# Mutating a nanobody against (R)-2-hydroxyglutarate dehydrogenase

The target is (R)-2-hydroxyglutarate dehydrogenase (hgdH) from Acidaminococcus fermentans.

Target sequence: MKVLCYGVRDVELPIFEACNKEFGYDIKCVPDYLNTKETAEMAAGFDAVILRGNCFANKQNLDIYKKLGVKYILTRTAGTDHIDKEYAKELGFPMAFVPRYSPNAIAELAVTQAMMLLRHTAYTTSRTAKKNFKVDAFMFSKEVRNCTVGVVGLGRIGRVAAQIFHGMGATVIGEDVFEIKGIEDYCTQVSLDEVLEKSDIITIHAPYIKENGAVVTRDFLKKMKDGAILVNCARGQLVDTEAVIEAVESGKLGGYGCDVLDGEASVFGKDLEGQKLENPLFEKLVDLYPRVLITPHLGSYTDEAVKNMVEVSYQNLKDLAETGDCPNKIK

Starting nanobody, numbered sequentially along the chain: QVQLQESGGGLVQPGSSLRLSCAASGFTFSSYAMAWVRQAPGKGPEWVSSISYSGSTTYYATSVKGRFSISRDNPSKTLYLQMNSLRPEDSAVYYCARTIWVDSGKTYDYRGQGTQVTVSS

Here is the predicted structure of the unmutated complex.
Amino acid sequence: MKVLCYGVRDVELPIFEACNKEFGYDIKCVPDYLNTKETAEMAAGFDAVILRGNCFANKQNLDIYKKLGVKYILTRTAGTDHIDKEYAKELGFPMAFVPRYSPNAIAELAVTQAMMLLRHTAYTTSRTAKKNFKVDAFMFSKEVRNCTVGVVGLGRIGRVAAQIFHGMGATVIGEDVFEIKGIEDYCTQVSLDEVLEKSDIITIHAPYIKENGAVVTRDFLKKMKDGAILVNCARGQLVDTEAVIEAVESGKLGGYGCDVLDGEASVFGKDLEGQKLENPLFEKLVDLYPRVLITPHLGSYTDEAVKNMVEVSYQNLKDLAETGDCPNKIK
Amino acid sequence: QVQLQESGGGLVQPGSSLRLSCAASGFTFSSYAMAWVRQAPGKGPEWVSSISYSGSTTYYATSVKGRFSISRDNPSKTLYLQMNSLRPEDSAVYYCARTIWVDSGKTYDYRGQGTQVTVSS
Repeated sequence: MKVLCYGVRDVELPIFEACNKEFGYDIKCVPDYLNTKETAEMAAGFDAVILRGNCFANKQNLDIYKKLGVKYILTRTAGTDHIDKEYAKELGFPMAFVPRYSPNAIAELAVTQAMMLLRHTAYTTSRTAKKNFKVDAFMFSKEVRNCTVGVVGLGRIGRVAAQIFHGMGATVIGEDVFEIKGIEDYCTQVSLDEVLEKSDIITIHAPYIKENGAVVTRDFLKKMKDGAILVNCARGQLVDTEAVIEAVESGKLGGYGCDVLDGEASVFGKDLEGQKLENPLFEKLVDLYPRVLITPHLGSYTDEAVKNMVEVSYQNLKDLAETGDCPNKIK
Repeated sequence: QVQLQESGGGLVQPGSSLRLSCAASGFTFSSYAMAWVRQAPGKGPEWVSSISYSGSTTYYATSVKGRFSISRDNPSKTLYLQMNSLRPEDSAVYYCARTIWVDSGKTYDYRGQGTQVTVSS
């Protein structure tokens, strides 16, 4: 079976090859994304494709895939909005995704950003990079063991974040719409209002539900403790960006860390050094460094996350090809 | 007792310059990062600029970058804001603040009455 893998970076190639030893596919990895007719036509002679989130399986590209004889559409992502699922089903494409690949990778990045903000390491190291070793009051820090950490969303990722902060000695509280069992050793489940009122650090791990809109609103921020830290490594749409900028600027937030932005496709993955950003809110966020930390959607850019994405995608393809079904089928 | 006293505001035309001062007393001025924050009528506080304790590192809101310059003189315990190319949107009460630790993290400690800047044609 011939498999075309899009959006593969050089550092990921050994992982694609190593994972394939158990499956024996004829794989071709390309750095290109599925985003033009030309990149869709790369699938000529292939039985299956493995997409990423910046690949667009729209009607045009799906028509090309059907004409080329592509049979299976896999995506190594938890999100599937980049695929026109209705049209793909109409054309008869079986599809599968990777619902989870490393909760630890994303939780670790959130913890890292929180700790960098708490201990002022971006501020301090940016100064020492310029040979300034003076210590000032802006560097004075609260130890995490004296903090309450609030986790909004207690799914797989949120529970790992809670475990890590607990292991560091923090008091950990969390909120979820469901009662979460089995967390009592490392997290006290409370209401959202109690998270807002008590937390020195809040980390967001909730799903984005379009009907609910943003979770982090001006009202959410108003209820937070003065000088608290907020981190969002979940979905950009969970946060009202303008509200967060205002809160950082006023000092209501002591710091903001994120790995996602609403509208991030306009900047992430691009080298825009020396250029003014088109989105004025993103320009303001960048200007607030080091009180605002932005990583460009790196949450799953780890050895374990890539390994799991690739292994699950290869298994999904095997299951679809052998039985017509798989546990991770896009329905 | 910690005191911060702002001065140097006034009524000016668009394109004018003003220099704000903040006299500090009652604490070790050279140990604190300092900020300017402004508040227009009916709006919340807006951070304008920050400066490290030594004066070596400065930060600016996007709306003022390139027009405003923050500085400090540690011997005289004075914080400054040089405001050039003033616009009507800059009209506000300007507050001097020190960066302090509270239970939930860092925040701005406002102690003065502020100084009014009004930019009108």

All structures and binding effects here are model predictions, so experiments might show something different.

## Design 1

The starting binder has no reliable pose, so its contacts are unknown. Would you expect mutating tryptophan 101 to arginine, in CDR3, to destabilise the complex?

Prediction: No, stability likely stays just as poor. Exchanging this aromatic ring for a positive charge does not settle the binder, and the starting sequence remains the parent.

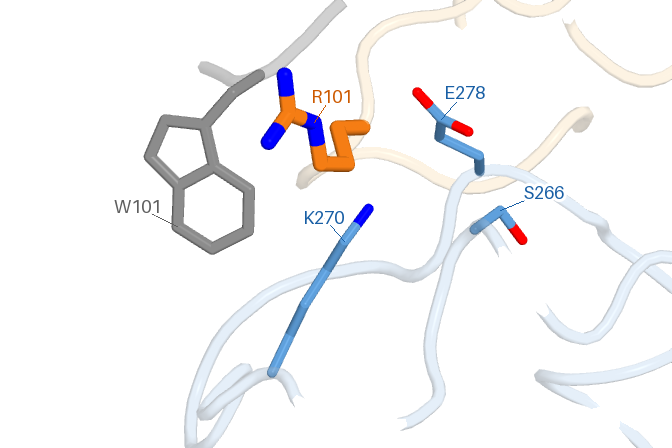
Tryptophan 101 (gray) to arginine (orange), with target Ser266, Lys270 and Glu278 (blue) and the old binder overlaid on the new pose. Dashes in these pictures mark polar contacts in a single prediction; a bond that most other predictions lack is treated as absent in the text.

## Design 2

Is binding worse or better with aspartate 103 to proline, serine 104 to glutamate and lysine 106 to tyrosine, all at CDR3 positions without established contacts?

Prediction: Neither; modelled binding is equally poor. There is still no dependable pose to interpret, and the parent stays.

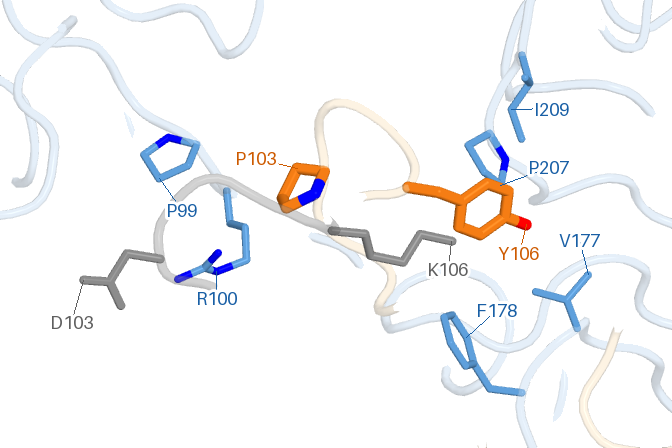
Lysine 106 to tyrosine and aspartate 103 to proline, overlaid on the new pose, with target Pro99, Arg100, Val177, Phe178, Pro207 and Ile209.

## Design 3

What does tyrosine 53 to arginine, at a CDR2 position with no known partner, do to affinity?

Prediction: It leaves expected affinity as poor as before. The binder's placement remains too uncertain to suggest a reason, and the mutation is dropped.

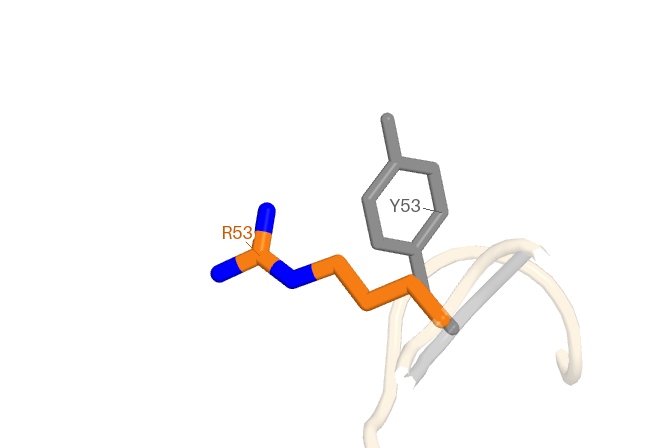
Tyrosine 53 to arginine, overlaid on the new pose, with no target residue near enough to draw.

## Design 4

With tryptophan 101 to arginine and lysine 106 to tyrosine together in CDR3, does the binder hold more tightly or more loosely than its unplaced parent?

Prediction: Far more tightly in the model, and this becomes the parent. A definite pose emerges, in which binder Arg101 forms a salt bridge with target Asp176 and lies against Phe178. Binder Tyr106 nestles among target Val177, Phe178, Pro207 and Ile209.

An aromatic ring plausibly suits this nonpolar patch better than a charged lysine, while arginine complements the neighbouring acid. Arg101 is insufficient in design 1, as is Tyr106 with other companions in design 2, suggesting that they work together.

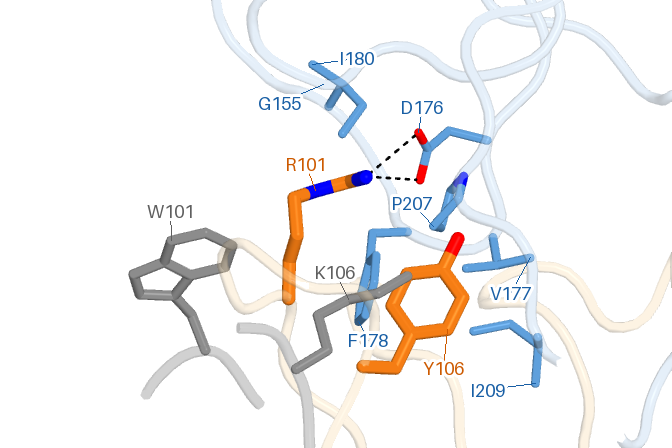
Tryptophan 101 to arginine and lysine 106 to tyrosine, overlaid on the new pose, with target Asp176, Val177, Phe178, Pro207 and Ile209.

## Design 5

Binder Arg101 pairs with target Asp176, binder Tyr106 covers the nonpolar patch, and Ala35 in CDR1 has no lasting contact. Would you expect alanine 35 to histidine, arginine 101 to tyrosine and tyrosine 106 to lysine to destabilise the complex?

Prediction: Yes, it is likely destabilised severely, and the parent stays. The pose becomes unreliable again. Losing both CDR3 anchors is the probable cause, although His35 may contribute.

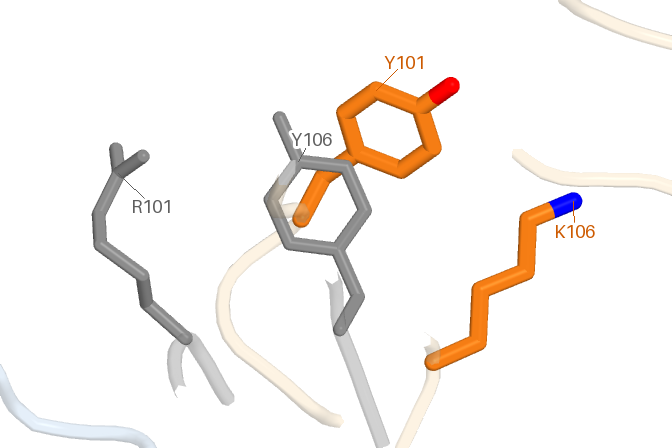
Tyrosine 106 to lysine and arginine 101 to tyrosine, overlaid on the new pose, with no target residue in drawing range.

## Design 6

In CDR2, Thr57 grazes target Glu175 and Leu192. In CDR3, Thr99 touches target Phe178, while Asp103 meets target Pro99 and forms salt bridges with Arg100 and Arg156. Is binding worse or better with threonine 57 to arginine, threonine 99 to isoleucine and aspartate 103 to proline?

Prediction: Worse, as computed, so the parent is kept. Binder Arg57 pairs with target Glu175 and rests on Leu192, binder Ile99 keeps the Phe178 contact, and binder Pro103 touches target Phe97 and Pro99.

The aspartate's salt bridges vanish, and binder Ala33 and Tyr53 lose touch with target Val177 and Gln189, respectively. These losses may outweigh the gains, but no single mutation can be blamed.

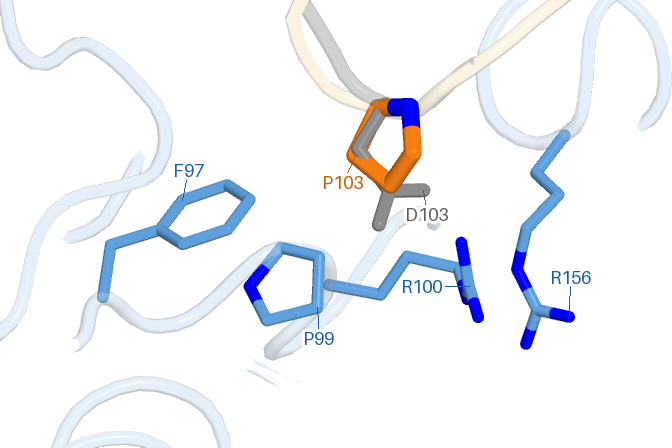
Aspartate 103 to proline, with target Phe97, Pro99, Arg100 and Arg156.

## Design 7

Thr28 in CDR1 has no regular partner, and Tyr59 in CDR2 leans on target Asn212. What do threonine 28 to aspartate and tyrosine 59 to tryptophan do to affinity?

Prediction: They raise predicted affinity slightly, and both carry forward. Binder Trp59 keeps target Asn212 and also reaches Val177, probably thanks to its larger ring system. Binder Asp28 forms a salt bridge with target Lys181 but sits near Glu179, whose like charge may offset the benefit. Either mutation could account for the gain.

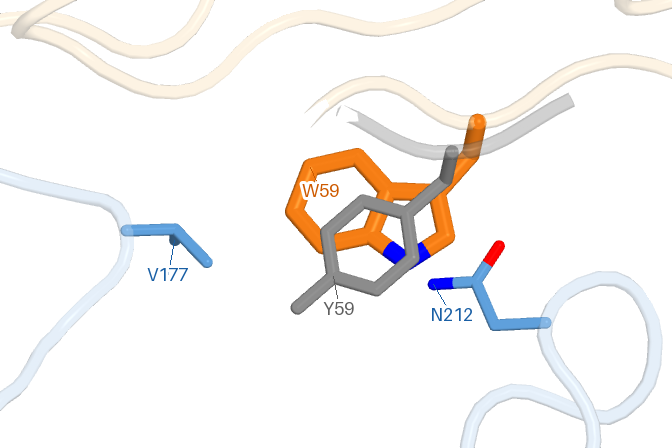
Tyrosine 59 to tryptophan, with target Val177 and Asn212.

## Design 8

Ala33 in CDR1 sits against target Val177 and Phe178. Does the alanine 33 to methionine variant bind more tightly or more loosely than the parent?

Prediction: Neither; it is expected to bind about as well and is not kept. Methionine touches the same residues, while binder Tyr53 loses target Gln189. A small side chain seems sufficient here.

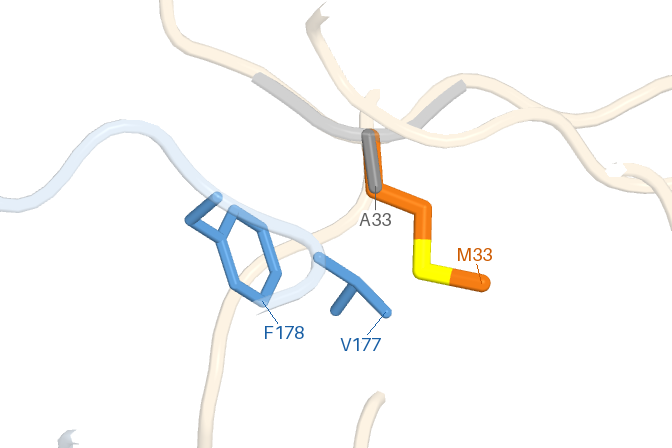
Alanine 33 to methionine, with target Val177 and Phe178.

## Design 9

In this parent, binder Thr57 makes no persistent contact, and Ser104 only brushes target Pro207. Would you expect threonine 57 to arginine and serine 104 to glutamate to destabilise the complex?

Prediction: No, it is likely stabilised slightly, giving a new parent. Binder Arg57 forms a salt bridge with target Glu175 and lies along Leu192. Binder Glu104 pairs with target Arg235 and touches Ala78 and Gly79. Complementary charges probably help, though the mutations' shares cannot be separated.

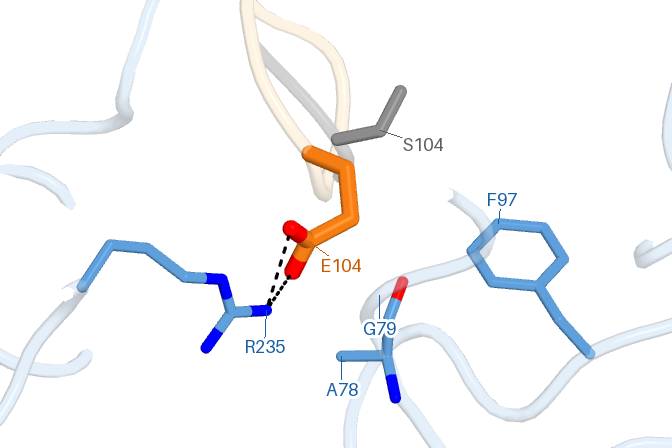
Serine 104 to glutamate, with target Ala78, Gly79, Phe97 and Arg235.

## Design 10

Ser56 in CDR2 lacks a consistent partner, while binder Asp103 engages target Pro99, Arg100 and Arg156. Is binding worse or better with serine 56 to threonine and aspartate 103 to proline?

Prediction: Neither; modelled binding is about the same, and the parent stays. Binder Thr56 finds no partner, and Pro103 gives up the salt bridges while resting on target Phe97 and Pro99. Binder Tyr32 gains target Phe178, and binder Glu104 trades target Arg235 for a hydrogen bond to Thr80. The new contacts may balance the lost charge pairs.

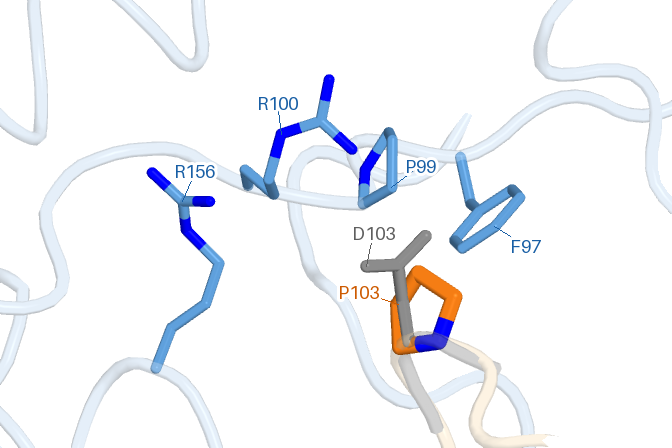
Aspartate 103 to proline, beside target Phe97, Pro99, Arg100 and Arg156.

## Design 11

Binder Ala33 and Tyr106 touch the target patch around Val177 and Phe178, and binder Arg57 pairs with target Glu175. What do alanine 33 to methionine, arginine 57 to histidine and tyrosine 106 to lysine do to affinity?

Prediction: They lower expected affinity greatly and are discarded. No trustworthy pose remains. Met33 is tolerated in design 8, and design 4 docks without Arg57, so losing Tyr106 is the likeliest cause, though it is not tested alone.

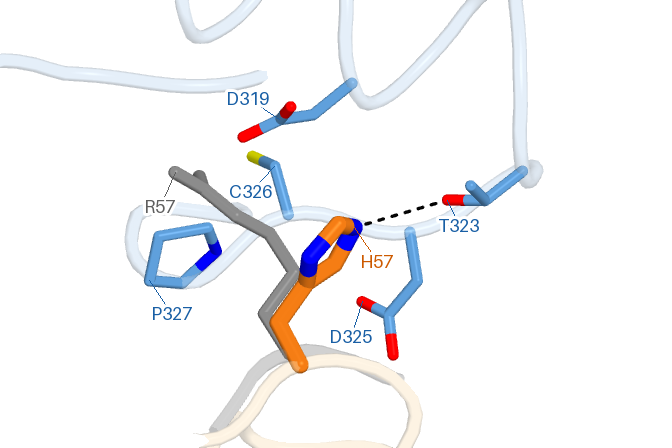
Arginine 57 to histidine, overlaid on the new pose, with target Asp319, Thr323, Asp325, Cys326 and Pro327.

## Design 12

Binder Thr99 touches target Phe178. Does the threonine 99 to methionine variant bind more tightly or more loosely than the parent?

Prediction: Neither; computed binding is similar, and the parent stays. Methionine meets the same ring, apparently adding little. Binder Arg57 gains packing against target Glu175, while binder Arg101 loses target Gly155.

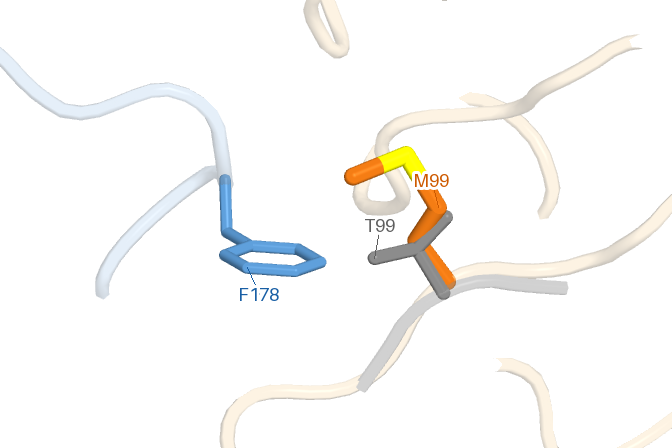
Threonine 99 to methionine, with target Phe178.

## Design 13

Binder Ser56 has no lasting contact, and Thr99 rests on target Phe178. Would you expect serine 56 to threonine with threonine 99 to methionine to destabilise the complex?

Prediction: No, stability likely stays about the same, and neither is kept. Binder Thr56 remains unengaged, while Met99 and now Tyr32 touch target Phe178. Binder Glu104 loses its salt bridge with target Arg235, perhaps cancelling any gain.

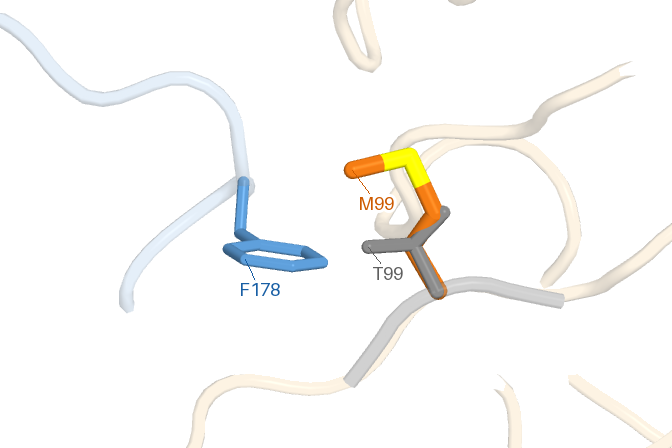
Threonine 99 to methionine, beside target Phe178.

## Design 14

Binder Thr99 meets target Phe178, and binder Asp103 meets target Pro99, Arg100 and Arg156. Is binding worse or better with threonine 99 to methionine and aspartate 103 to proline?

Prediction: Slightly better in the model, and this becomes the parent. Binder Met99 stays on target Phe178, joined by binder Tyr32. Binder Pro103 keeps target Pro99 without the salt bridges.

Neither mutation brings a gain in designs 10, 12 or 13, so the benefit may depend on the pair, perhaps with proline stiffening the loop. Contacts alone do not explain it, since the Tyr32 contact also appears in neutral designs.

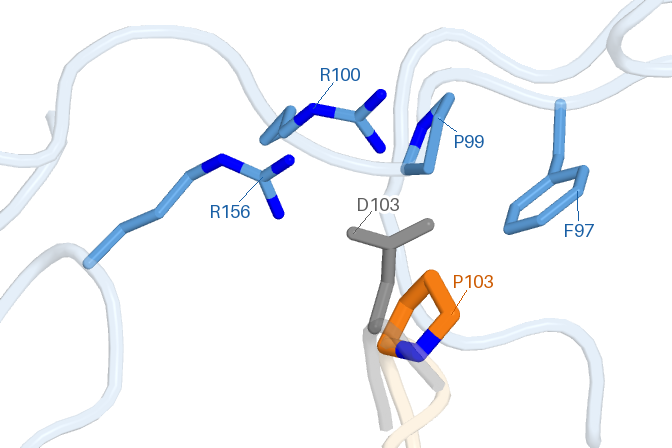
Aspartate 103 to proline, shown with target Phe97, Pro99, Arg100 and Arg156.

## Design 15

Binder Met99 lies against target Phe178, while binder Ser56 and Val102 have no regular partners. What do serine 56 to threonine, methionine 99 to phenylalanine and valine 102 to threonine do to affinity?

Prediction: They lower predicted affinity, so the parent stays. Binder Phe99 still touches target Phe178, and neither threonine engages. Binder Glu104 even gains a hydrogen bond to target Thr80 and contact with Phe97, so the contacts do not explain the decline. A rigid ring may fit position 99 less well than flexible methionine.

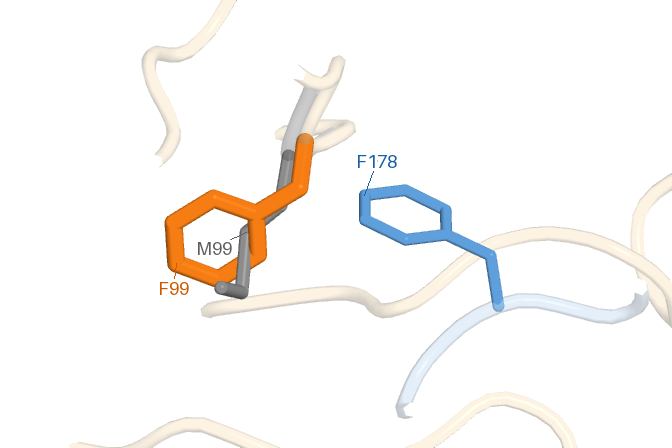
Methionine 99 to phenylalanine, with target Phe178.

## Design 16

Binder Pro103 rests on target Pro99. Does the proline 103 to tryptophan variant bind more tightly or more loosely than the parent?

Prediction: Neither; it is modelled to bind about as well and is not adopted. Tryptophan spreads across the target's Pro99, Arg100, Pro103 and Ile157, while binder Arg57 loses target Leu192. This position seems to accept bulk without rewarding it.

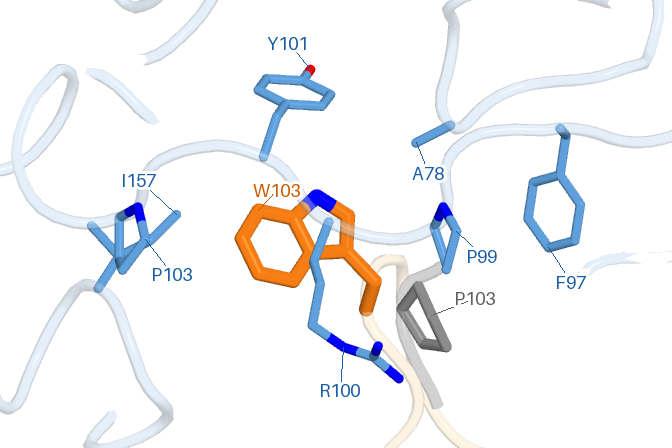
Binder proline 103 to tryptophan, with target residues including Pro99, Arg100, Pro103 and Ile157.

## Design 17

Ser56 in CDR2 and Val102 and Thr107 in CDR3 all lack persistent contacts. Would you expect serine 56 to threonine, valine 102 to threonine and threonine 107 to glutamate to destabilise the complex?

Prediction: No, stability likely changes little, and the parent stays. The new threonines remain unengaged. Binder Glu107 forms a salt bridge with target Lys331, and binder Glu104 hydrogen-bonds to target Thr80, but such polar contacts may barely repay the cost of shedding water. Tolerance of both threonines here points toward Phe99 as the liability in design 15.

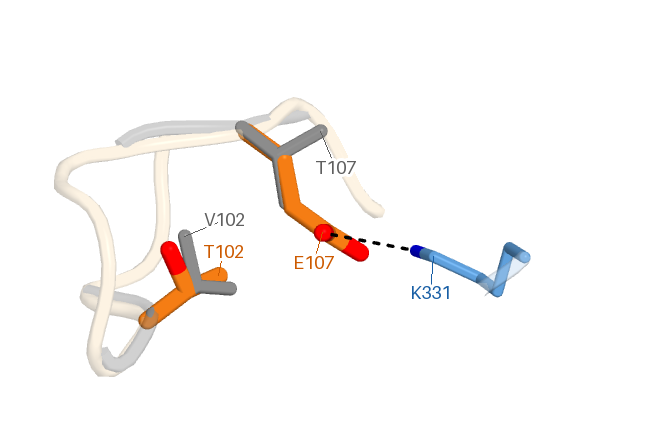
Threonine 107 to glutamate and valine 102 to threonine, with target Lys331.

## What does this target want from a binder?

Design 14 is the best overall, with a confidently modelled interface and far better predicted binding than the start. It carries Asp28, Arg57, Trp59, Met99, Arg101, Pro103, Glu104 and Tyr106.

Final sequence: QVQLQESGGGLVQPGSSLRLSCAASGFDFSSYAMAWVRQAPGKGPEWVSSISYSGSRTWYATSVKGRFSISRDNPSKTLYLQMNSLRPEDSAVYYCARMIRVPEGYTYDYRGQGTQVTVSS

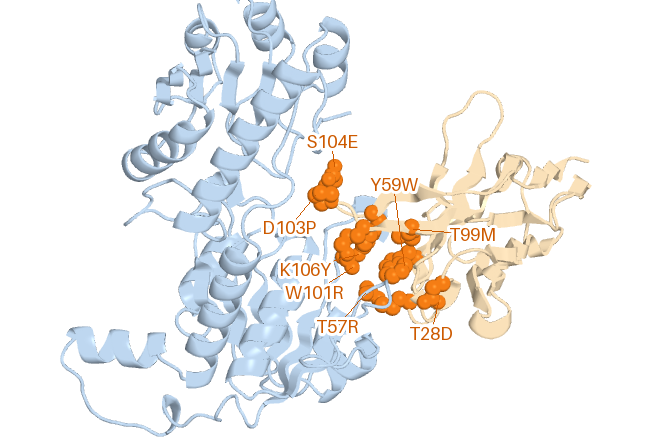
The final complex, with the target pale blue, the binder pale orange and side chains that differ from the start as orange spheres.

The predictions favour a binder that surrounds the target loop from Asp176 to Glu179. The large gain comes from a CDR3 pair: arginine at 101 against target Asp176, and tyrosine at 106 on target Val177, Phe178, Pro207 and Ile209. Binder Tyr32, Ala33, Ser52, Tyr53 and Met99 add packing around this loop, while binder Ser31 and Tyr53 make backbone hydrogen bonds to target Glu179 and Val177, respectively.

Smaller predicted gains also arrive in pairs: an acid at 28 with a broad aromatic at 59, a base at 57 with an acid at 104 (whose partners vary between designs), and flexible methionine at 99 with proline at 103.

The predictions argue most strongly against combinations that return lysine to 106 or remove Arg101. They also suggest caution with isoleucine or phenylalanine at 99, though neither is tested alone. Extra bulk at 33 or 103 and an outlying salt bridge from 107 bring no evident computed benefit.